# Side-chain choices in a nanobody against a DUF4440 protein

The target, a DUF4440 domain-containing protein from Actinomycetes: MTFTPSDEDITSVLDWFARWDALCAERDLEALADMAMFPVNAVTDGSAESWDRERFLRDFGAALGDGGLELRSTRSPLFLSADLVFVVTDAEFGSGAEAGSMRYGDLLVRKDGRWLYQTMAQGGW

The starting nanobody: QVQLVESGGGLVQAGGTLKLSCAASGSTSSFYLMAWYRQAPGKQRELVASINNDGTTYYADSVKGRFTISKDNAENTLYLRMNSLKPEDTAVYYCKAVGWESFILIDYWGQGTQVTVSS

Predicted complex (target, then binder):
């Protein structure tokens, strides 16, 4: 049977990303780590890695401290089941001659009523 | 961490040609935008040319028709071919790349290469 998400299911996923984005702006690394299911997978073109919590706090924290670029994002949840969602993000950065766009994906798992970040899929060109 | 290293600068006579290279190294697999900037003594850093991941290019009006930006995705290297060089092109040229760093999109900058155009 194909799962059909309710409006509440969809809203819960979008609210999760709003919270994630806010915590990134505040640089609250412990709160961000609490939103993930470890090991977290980082998947890109021809590469896959699994990160434990310690590596996430160190390496994600270092990147976040350097000041990330602001993205204007549109998120499209694609539920695979009630507790498993793949979210496609279409994003834009910059303006004019320095503008660009990308598409990437994230896999979230719902456990004990909470969505947790499990896989980051960020491809290149 | 990604490192950008520019090369190919130097002293050239007006009317001459130079080709700058920017080699990217490190663990990142993608760049969504790469660009050349320049900064002349006493001036602000300015965009010279850019190329995004769909191949769209931009050129500053001062360099249109003389400069060509290109990239080699297999070698992860950005180029700037500069023809018909003028003394006002004298500057430090910087490479910029926009890419992922540990799940965060950031700007990477090189240290720069000097271009000096004599009359």

The target site combines helical residues (Phe60, Ala63, Leu64), largely hydrophobic strand residues (Trp51, Phe93, Met102, Met120) and loops bearing Leu69, Ala97 and Glu98. The binder meets it mainly through CDR3, helped by CDR1, CDR2 and the framework.

Every structure and binding outcome here is a prediction, with no experimental measurement behind it. Numbering runs sequentially along each chain, not by an antibody scheme. All replacements are in the binder, and each variant is built on and compared with the reference, the best design so far.

## Variant 1: Leu33 to Tyr, Lys96 to Val, Trp100 to Phe

Leu33 touches target Phe93 and Glu98, Lys96 forms a salt bridge with that glutamate, and Trp100 meets target Tyr104 and Gln122. What happens when all three change?

Prediction: The complex is strongly destabilized, and no reliable pose emerges. Losing the charge pair or shrinking the indole could contribute, but the effects cannot be separated.

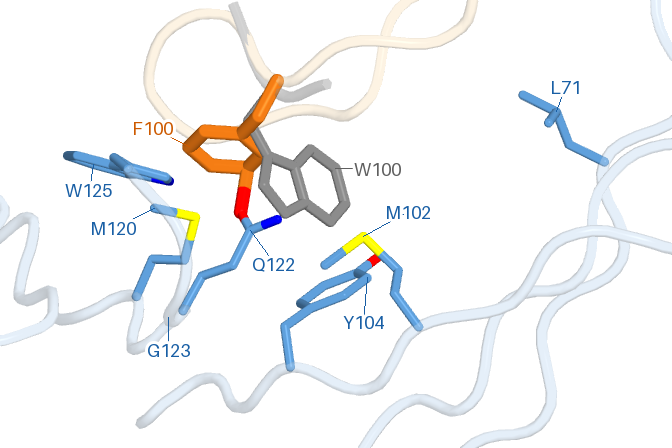
Trp100 to Phe, old side chain gray and new orange, with target residues including Tyr104 and Gln122 in blue. Throughout, dashed lines are the polar contacts of just the one model drawn; the text follows the consensus of the predictions, so the two can differ.

## Variant 2: Tyr32 to Phe, Leu33 to Asn

In CDR1, Tyr32 lies against target Phe93 and Met102 and hydrogen-bonds to the Gly123 backbone, while Leu33 meets target Phe93 and Glu98. Are the hydroxyl and the leucine needed?

Prediction: The pair is predicted to be neutral and is not kept. The hydrogen bond and the contact with Glu98 go, but both positions still reach Phe93, which may matter more.

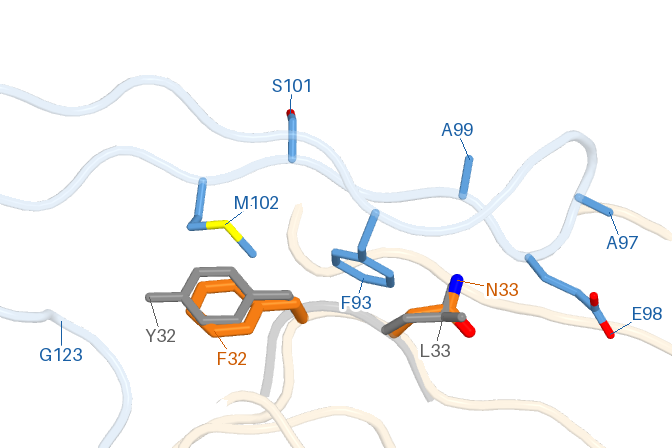
Tyr32 to Phe and Leu33 to Asn beside target Phe93, Glu98 and Met102.

## Variant 3: Ile104 to Gly

Ile104 in CDR3 rests on target Phe60, Ala63 and Leu64. What does removing its side chain do?

Prediction: Affinity is expected to fall sharply, with no dependable binding geometry. Glycine probably leaves this hydrophobic helix face uncovered and loosens the loop.

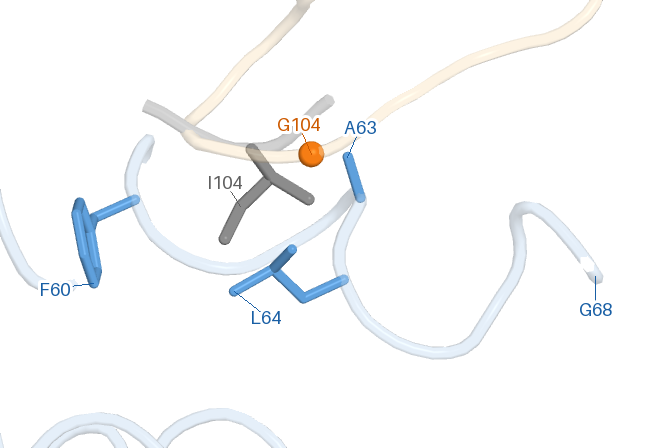
Ile104 to Gly opposite target Phe60, Ala63 and Leu64.

## Variant 4: Val98 to Glu

Val98 in CDR3 contacts target Leu69 and Phe93. How does a carboxylate fare here?

Prediction: The predicted effect is strongly negative, and the binder cannot be placed with confidence. Burying a charge between nonpolar groups is the likely cost.

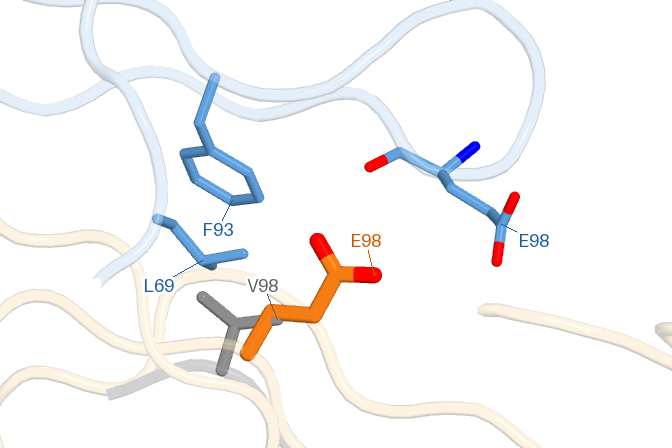
Val98 to Glu, laid onto the earlier design's pose, with target Leu69, Phe93 and Glu98.

## Variant 5: Ser102 to Pro

Ser102 in CDR3 touches target Trp51 and hydrogen-bonds to the Asp59 backbone. What comes of trading its hydroxyl for a ring?

Prediction: Proline is predicted to stabilize the complex, and this variant becomes the reference. Pro102 gives up the hydrogen bond but meets both target Trp51 and Trp125. The binder's Phe103 backbone now bonds to target Gln122, Ile104 reaches target Gly68, and Ile106 reaches target Ala63, although Tyr32 loses its hydrogen bond. Proline plausibly suits the aromatic surface and holds CDR3 in a better-fitting shape.

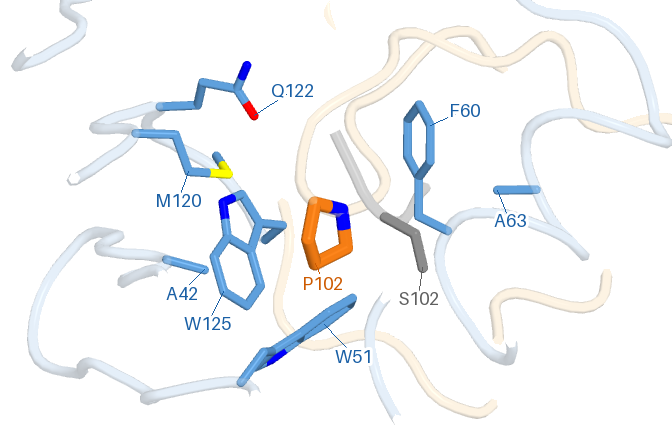
Ser102 to Pro among target Trp51, Phe60 and Trp125.

## Variant 6: Ser50 to Met, Trp100 to Thr, Phe103 to Tyr

Ser50 in CDR2 bonds to the target's Ala97 backbone. In CDR3, Trp100 covers target Met102, Tyr104, Gln122 and Trp125, and Phe103 fills a pocket of target Val40, Ala42, Trp51, Phe56, Phe60, Tyr117 and Met120. How do these sites respond?

Prediction: The combination is predicted to be highly deleterious, leaving no trustworthy pose. Lost indole packing, a buried hydroxyl and a missing serine hydrogen bond are all possible causes.

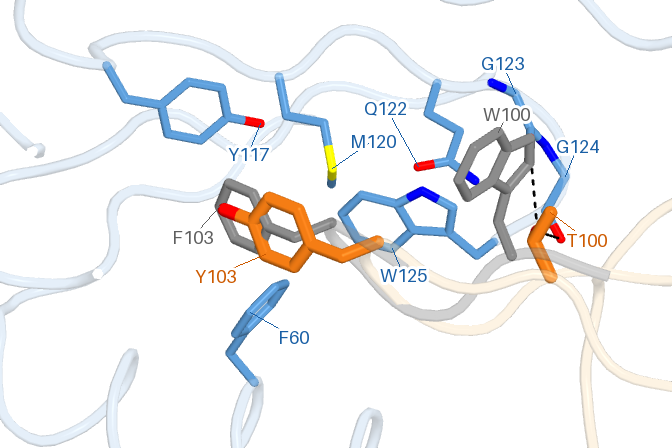
Phe103 to Tyr and Trp100 to Thr near target Phe60, Met120 and Trp125.

## Variant 7: Asp107 to Glu

Asp107 in CDR3 leans on target Leu69. Does an extra methylene matter?

Prediction: Expected affinity is essentially unchanged, so the reference stays. Glu107 keeps the contact, consistent with its similar chemistry, and a new backbone hydrogen bond between binder Ser30 and target Gly124 brings no evident gain.

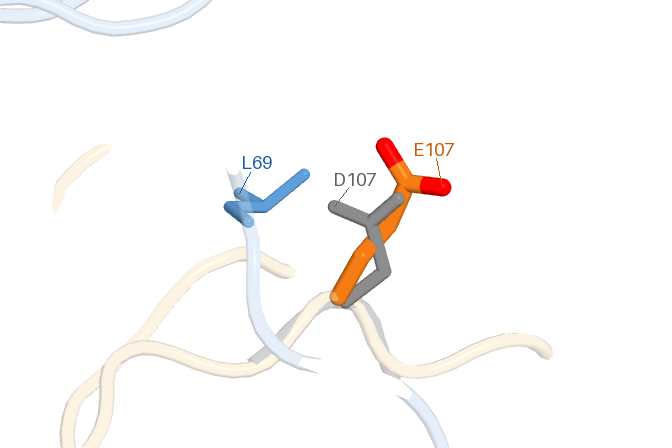
Asp107 to Glu next to target Leu69.

## Variant 8: Tyr32 to Asp, Ile104 to Lys

Tyr32 covers target Phe93 and Met102, while Ile104 meets target Phe60, Ala63, Leu64 and Gly68. What if both become charged?

Prediction: A large destabilization is predicted, without a credible pose. Both patches are nonpolar and probably cannot compensate for stripping water from a charge.

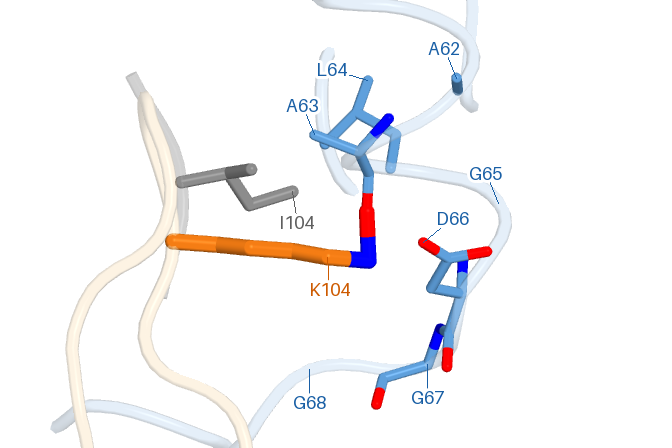
Ile104 to Lys beside target Ala63, Leu64 and Asp66.

## Variant 9: Trp100 to Met, Phe103 to Arg, Asp107 to Ser

Trp100 spans target Met102, Tyr104, Gln122 and Trp125, Phe103 occupies the pocket, and Asp107 touches target Leu69. What follows from replacing both rings and the acid?

Prediction: These replacements are expected to reduce affinity. Arg103 gains a salt bridge to target Asp106 and hydrogen bonds to target Tyr117, Gln122 and the Gly105 backbone, but loses much of the pocket lining. Met100 misses the target's aromatics, and Ser107 only grazes Leu69. The polar gains apparently do not repay the lost packing.

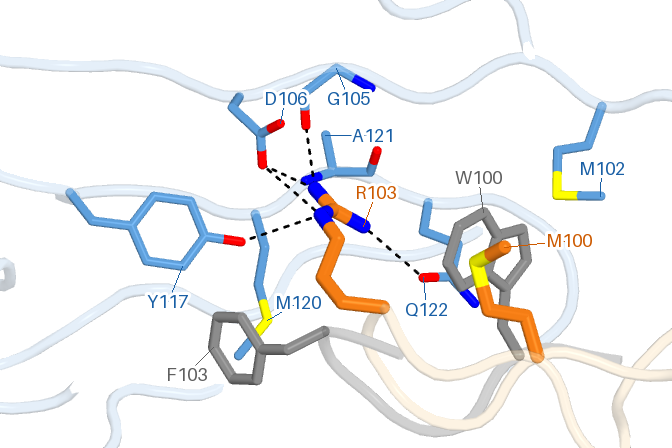
Phe103 to Arg and Trp100 to Met with target Asp106, Tyr117 and Gln122.

## Variant 10: Tyr58 to Ile, Glu101 to Met

Tyr58 in CDR2 touches target Ala97, and Glu101 in CDR3 touches target Ala63. Do aliphatic side chains suit these alanines?

Prediction: The predicted effect is negative. Both contacts persist and Met101 adds target Asp59, while binder Ile106 leaves Ala63. With gains elsewhere too, the contacts do not explain the result.

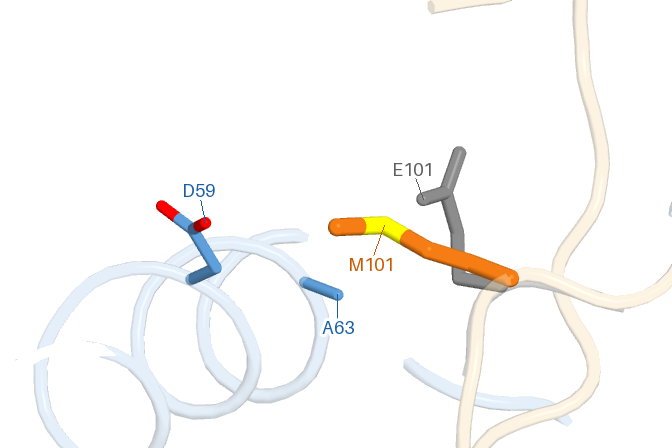
Glu101 to Met near target Asp59 and Ala63.

## Variant 11: Ser29 to Thr, Tyr32 to Ile, Leu105 to Lys

Ser29 in CDR1 skims target Gly124 and Trp125. Tyr32 and CDR3's Leu105 share target Phe93 and Met102, and Leu105 also meets target Leu69 through packing and a backbone hydrogen bond. How does this cluster take the changes?

Prediction: The variant is predicted to destabilize the complex greatly. Thr29 bonds to the Gly124 backbone and Ile32 retains its partners. Lys105 keeps the backbone bond but trades Phe93 for target Leu71, and binder Val98 loses Leu69. Charge in a hydrophobic cluster is a plausible, unproven cause.

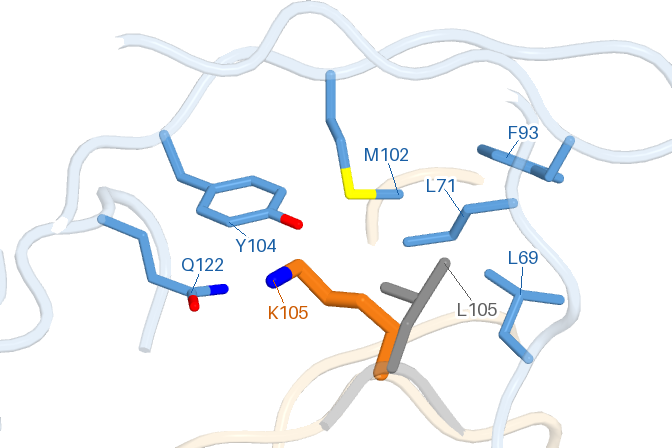
Leu105 to Lys among target Leu69, Leu71, Phe93 and Met102.

## Variant 12: Ser50 to Asp

Ser50 hydrogen-bonds to the backbone of target Ala97. Can aspartate serve instead?

Prediction: The replacement is predicted to be deleterious. Asp50 loses the bond and makes only marginal contact with target Ala97 and Glu98, suggesting that a small hydrogen-bond donor fits best. Repulsion from Glu98 may add to the cost.

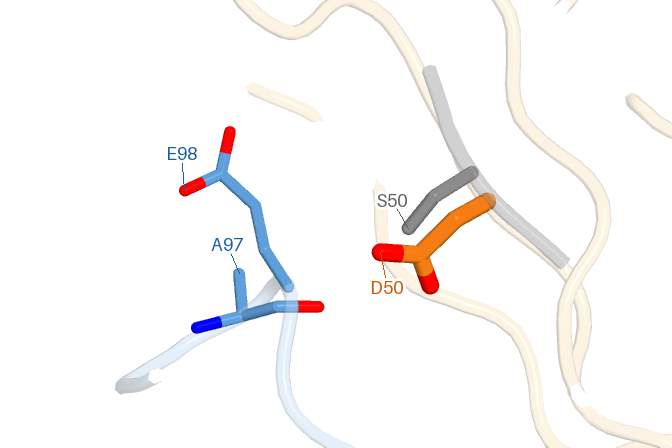
Ser50 to Asp facing target Ala97 and Glu98.

## Variant 13: Ser29 to Thr, Pro102 to Asp, Leu105 to Tyr

Ser29 brushes target Gly124 and Trp125, Pro102 meets target Trp51 and Trp125, and Leu105 sits among target Leu69, Phe93 and Met102. What do added bulk and charge bring?

Prediction: Affinity is expected to drop steeply, and the pose is uncertain. Aspartate may forfeit proline's packing and rigidity, or tyrosine may crowd the leucine's space.

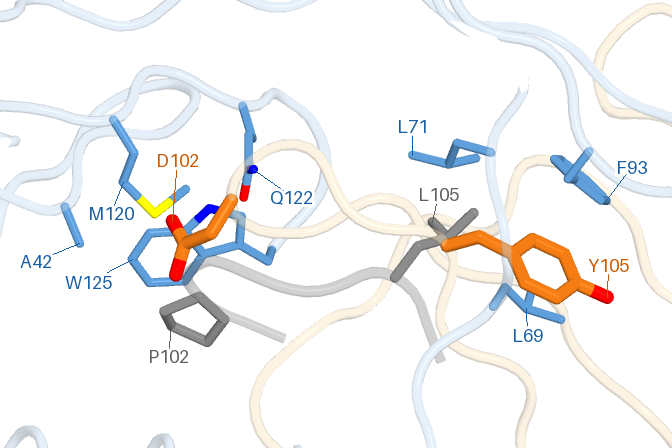
Leu105 to Tyr and Pro102 to Asp, laid onto the earlier design's pose, with target Leu69, Phe93 and Trp125.

## Variant 14: Phe103 to Val

Phe103 reaches across the pocket, from target Val40 and Trp51 to Phe60 and Met120. Is a smaller hydrophobic residue enough?

Prediction: The predicted effect is large and negative. Val103 keeps the backbone bond to target Gln122 but touches only Phe60 and Met120 of the lining, and binder Ile104 slips off Phe60. This lone replacement suggests that the pocket needs filling.

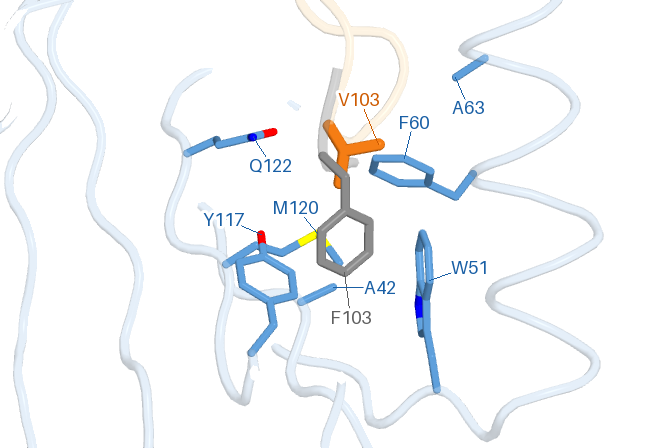
Phe103 to Val with target Ala42, Trp51, Phe60 and Met120.

## Variant 15: Ser29 to Gly, Ile104 to Ser

Ser29 lies at the rim by target Gly124, while Ile104 covers target Phe60, Ala63, Leu64 and Gly68. What if both shrink?

Prediction: Reduced affinity is expected. Gly29 stays peripheral, Ser104 hardly reaches the helix, and binder Phe103 loses its backbone bond. Together with variant 3, this points to a need for nonpolar bulk at position 104.

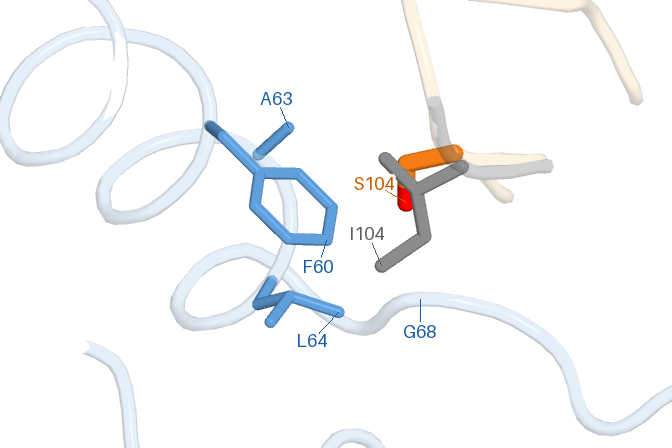
Ile104 to Ser opposite target Phe60, Ala63 and Leu64.

## Variant 16: Tyr32 to Phe, Lys96 to Arg

In the reference, Tyr32 rests on target Phe93 and Met102, and Lys96, at the base of CDR3, scarcely contacts target Glu98. Do two conservative replacements register?

Prediction: The pair is expected to enhance affinity and joins Pro102 in the new reference. Phe32 preserves the packing, and Arg96 forms a salt bridge with Glu98. Arginine's longer reach may help, though neither replacement is tested alone.

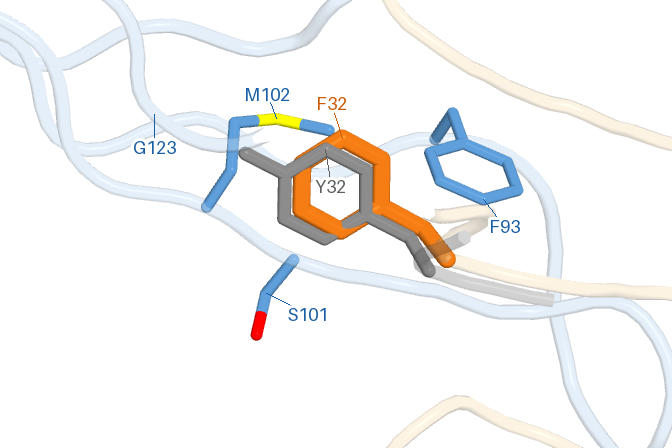
Tyr32 to Phe beside target Phe93 and Met102.

## Variant 17: Glu101 to Lys, Ile106 to Ser, Asp107 to Glu

In CDR3, Glu101 and Ile106 touch target Ala63, and Asp107 touches target Leu69. What results from reversing one charge, trimming the isoleucine and lengthening the aspartate?

Prediction: The set is predicted to be beneficial and becomes the reference. Lys101 keeps Ala63 and forms a salt bridge with target Asp66. Glu107 stays on Leu69, which Ser106 only brushes. Binder Leu47 gains target Ala97, while Arg96 loses its salt bridge. Better charge matching near Asp66 is a reasonable guess, but the gain belongs to the whole set.

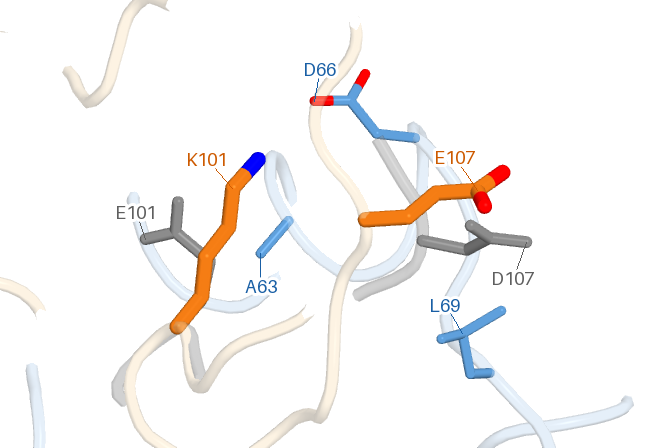
Glu101 to Lys and Asp107 to Glu with target Ala63, Asp66 and Leu69.

## Variant 18: Ser30 to Gly, Phe32 to Ser, Val98 to Ala

Ser30 in CDR1 grazes target Gly124, Phe32 covers target Phe93 and Met102, and Val98 meets target Leu69 and Phe93. How do smaller residues compare?

Prediction: They are predicted to destabilize the complex severely. Gly30 gains a backbone bond to Gly124, but Ser32 loses Met102 and Ala98 loses Leu69. Thinner hydrophobic packing is the likely reason.

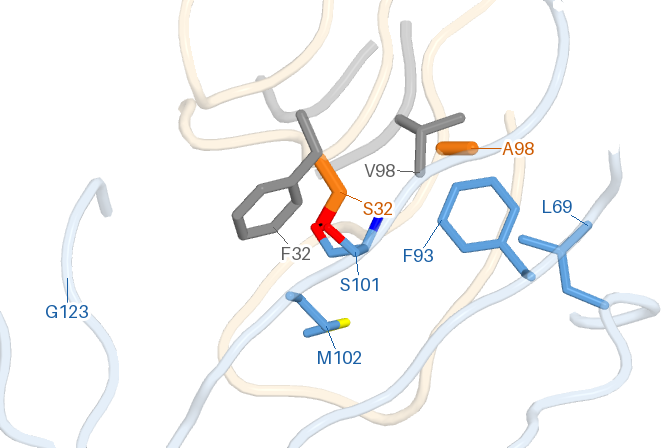
Phe32 to Ser and Val98 to Ala near target Leu69, Phe93 and Met102.

## The resulting design

Variant 17 is the best overall, with a confidently modelled interface and a large predicted improvement over the start. It carries Tyr32 to Phe, Lys96 to Arg, Glu101 to Lys, Ser102 to Pro, Ile106 to Ser and Asp107 to Glu.

Its sequence: QVQLVESGGGLVQAGGTLKLSCAASGSTSSFFLMAWYRQAPGKQRELVASINNDGTTYYADSVKGRFTISKDNAENTLYLRMNSLKPEDTAVYYCRAVGWKPFILSEYWGQGTQVTVSS

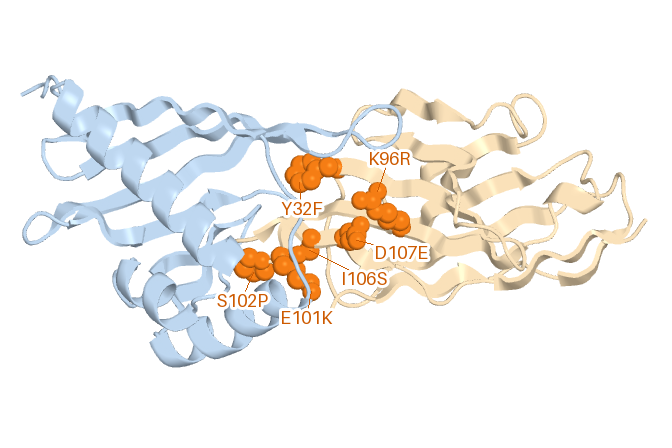
The whole final complex, target pale blue and binder pale orange, with side chains that differ from the start as orange spheres.

## What this target wants

The predictions favor a hydrophobic CDR3. Single replacements support Phe103 in the pocket, Ile104 on the helix, Val98 against target Leu69 and Phe93, and Pro102 against the target's tryptophans. Combined replacements suggest, less firmly, keeping the binder's Trp100, Leu105 and an aromatic ring at position 32.

Around this core, they favor binder Ser50 for its bond to the target backbone and, tentatively, Lys101 near target Asp66 and Arg96 near target Glu98. Binder position 107 accepts either acid. They disfavor shrinking core side chains or placing charges on the nonpolar patches, even when new hydrogen bonds or salt bridges come in exchange.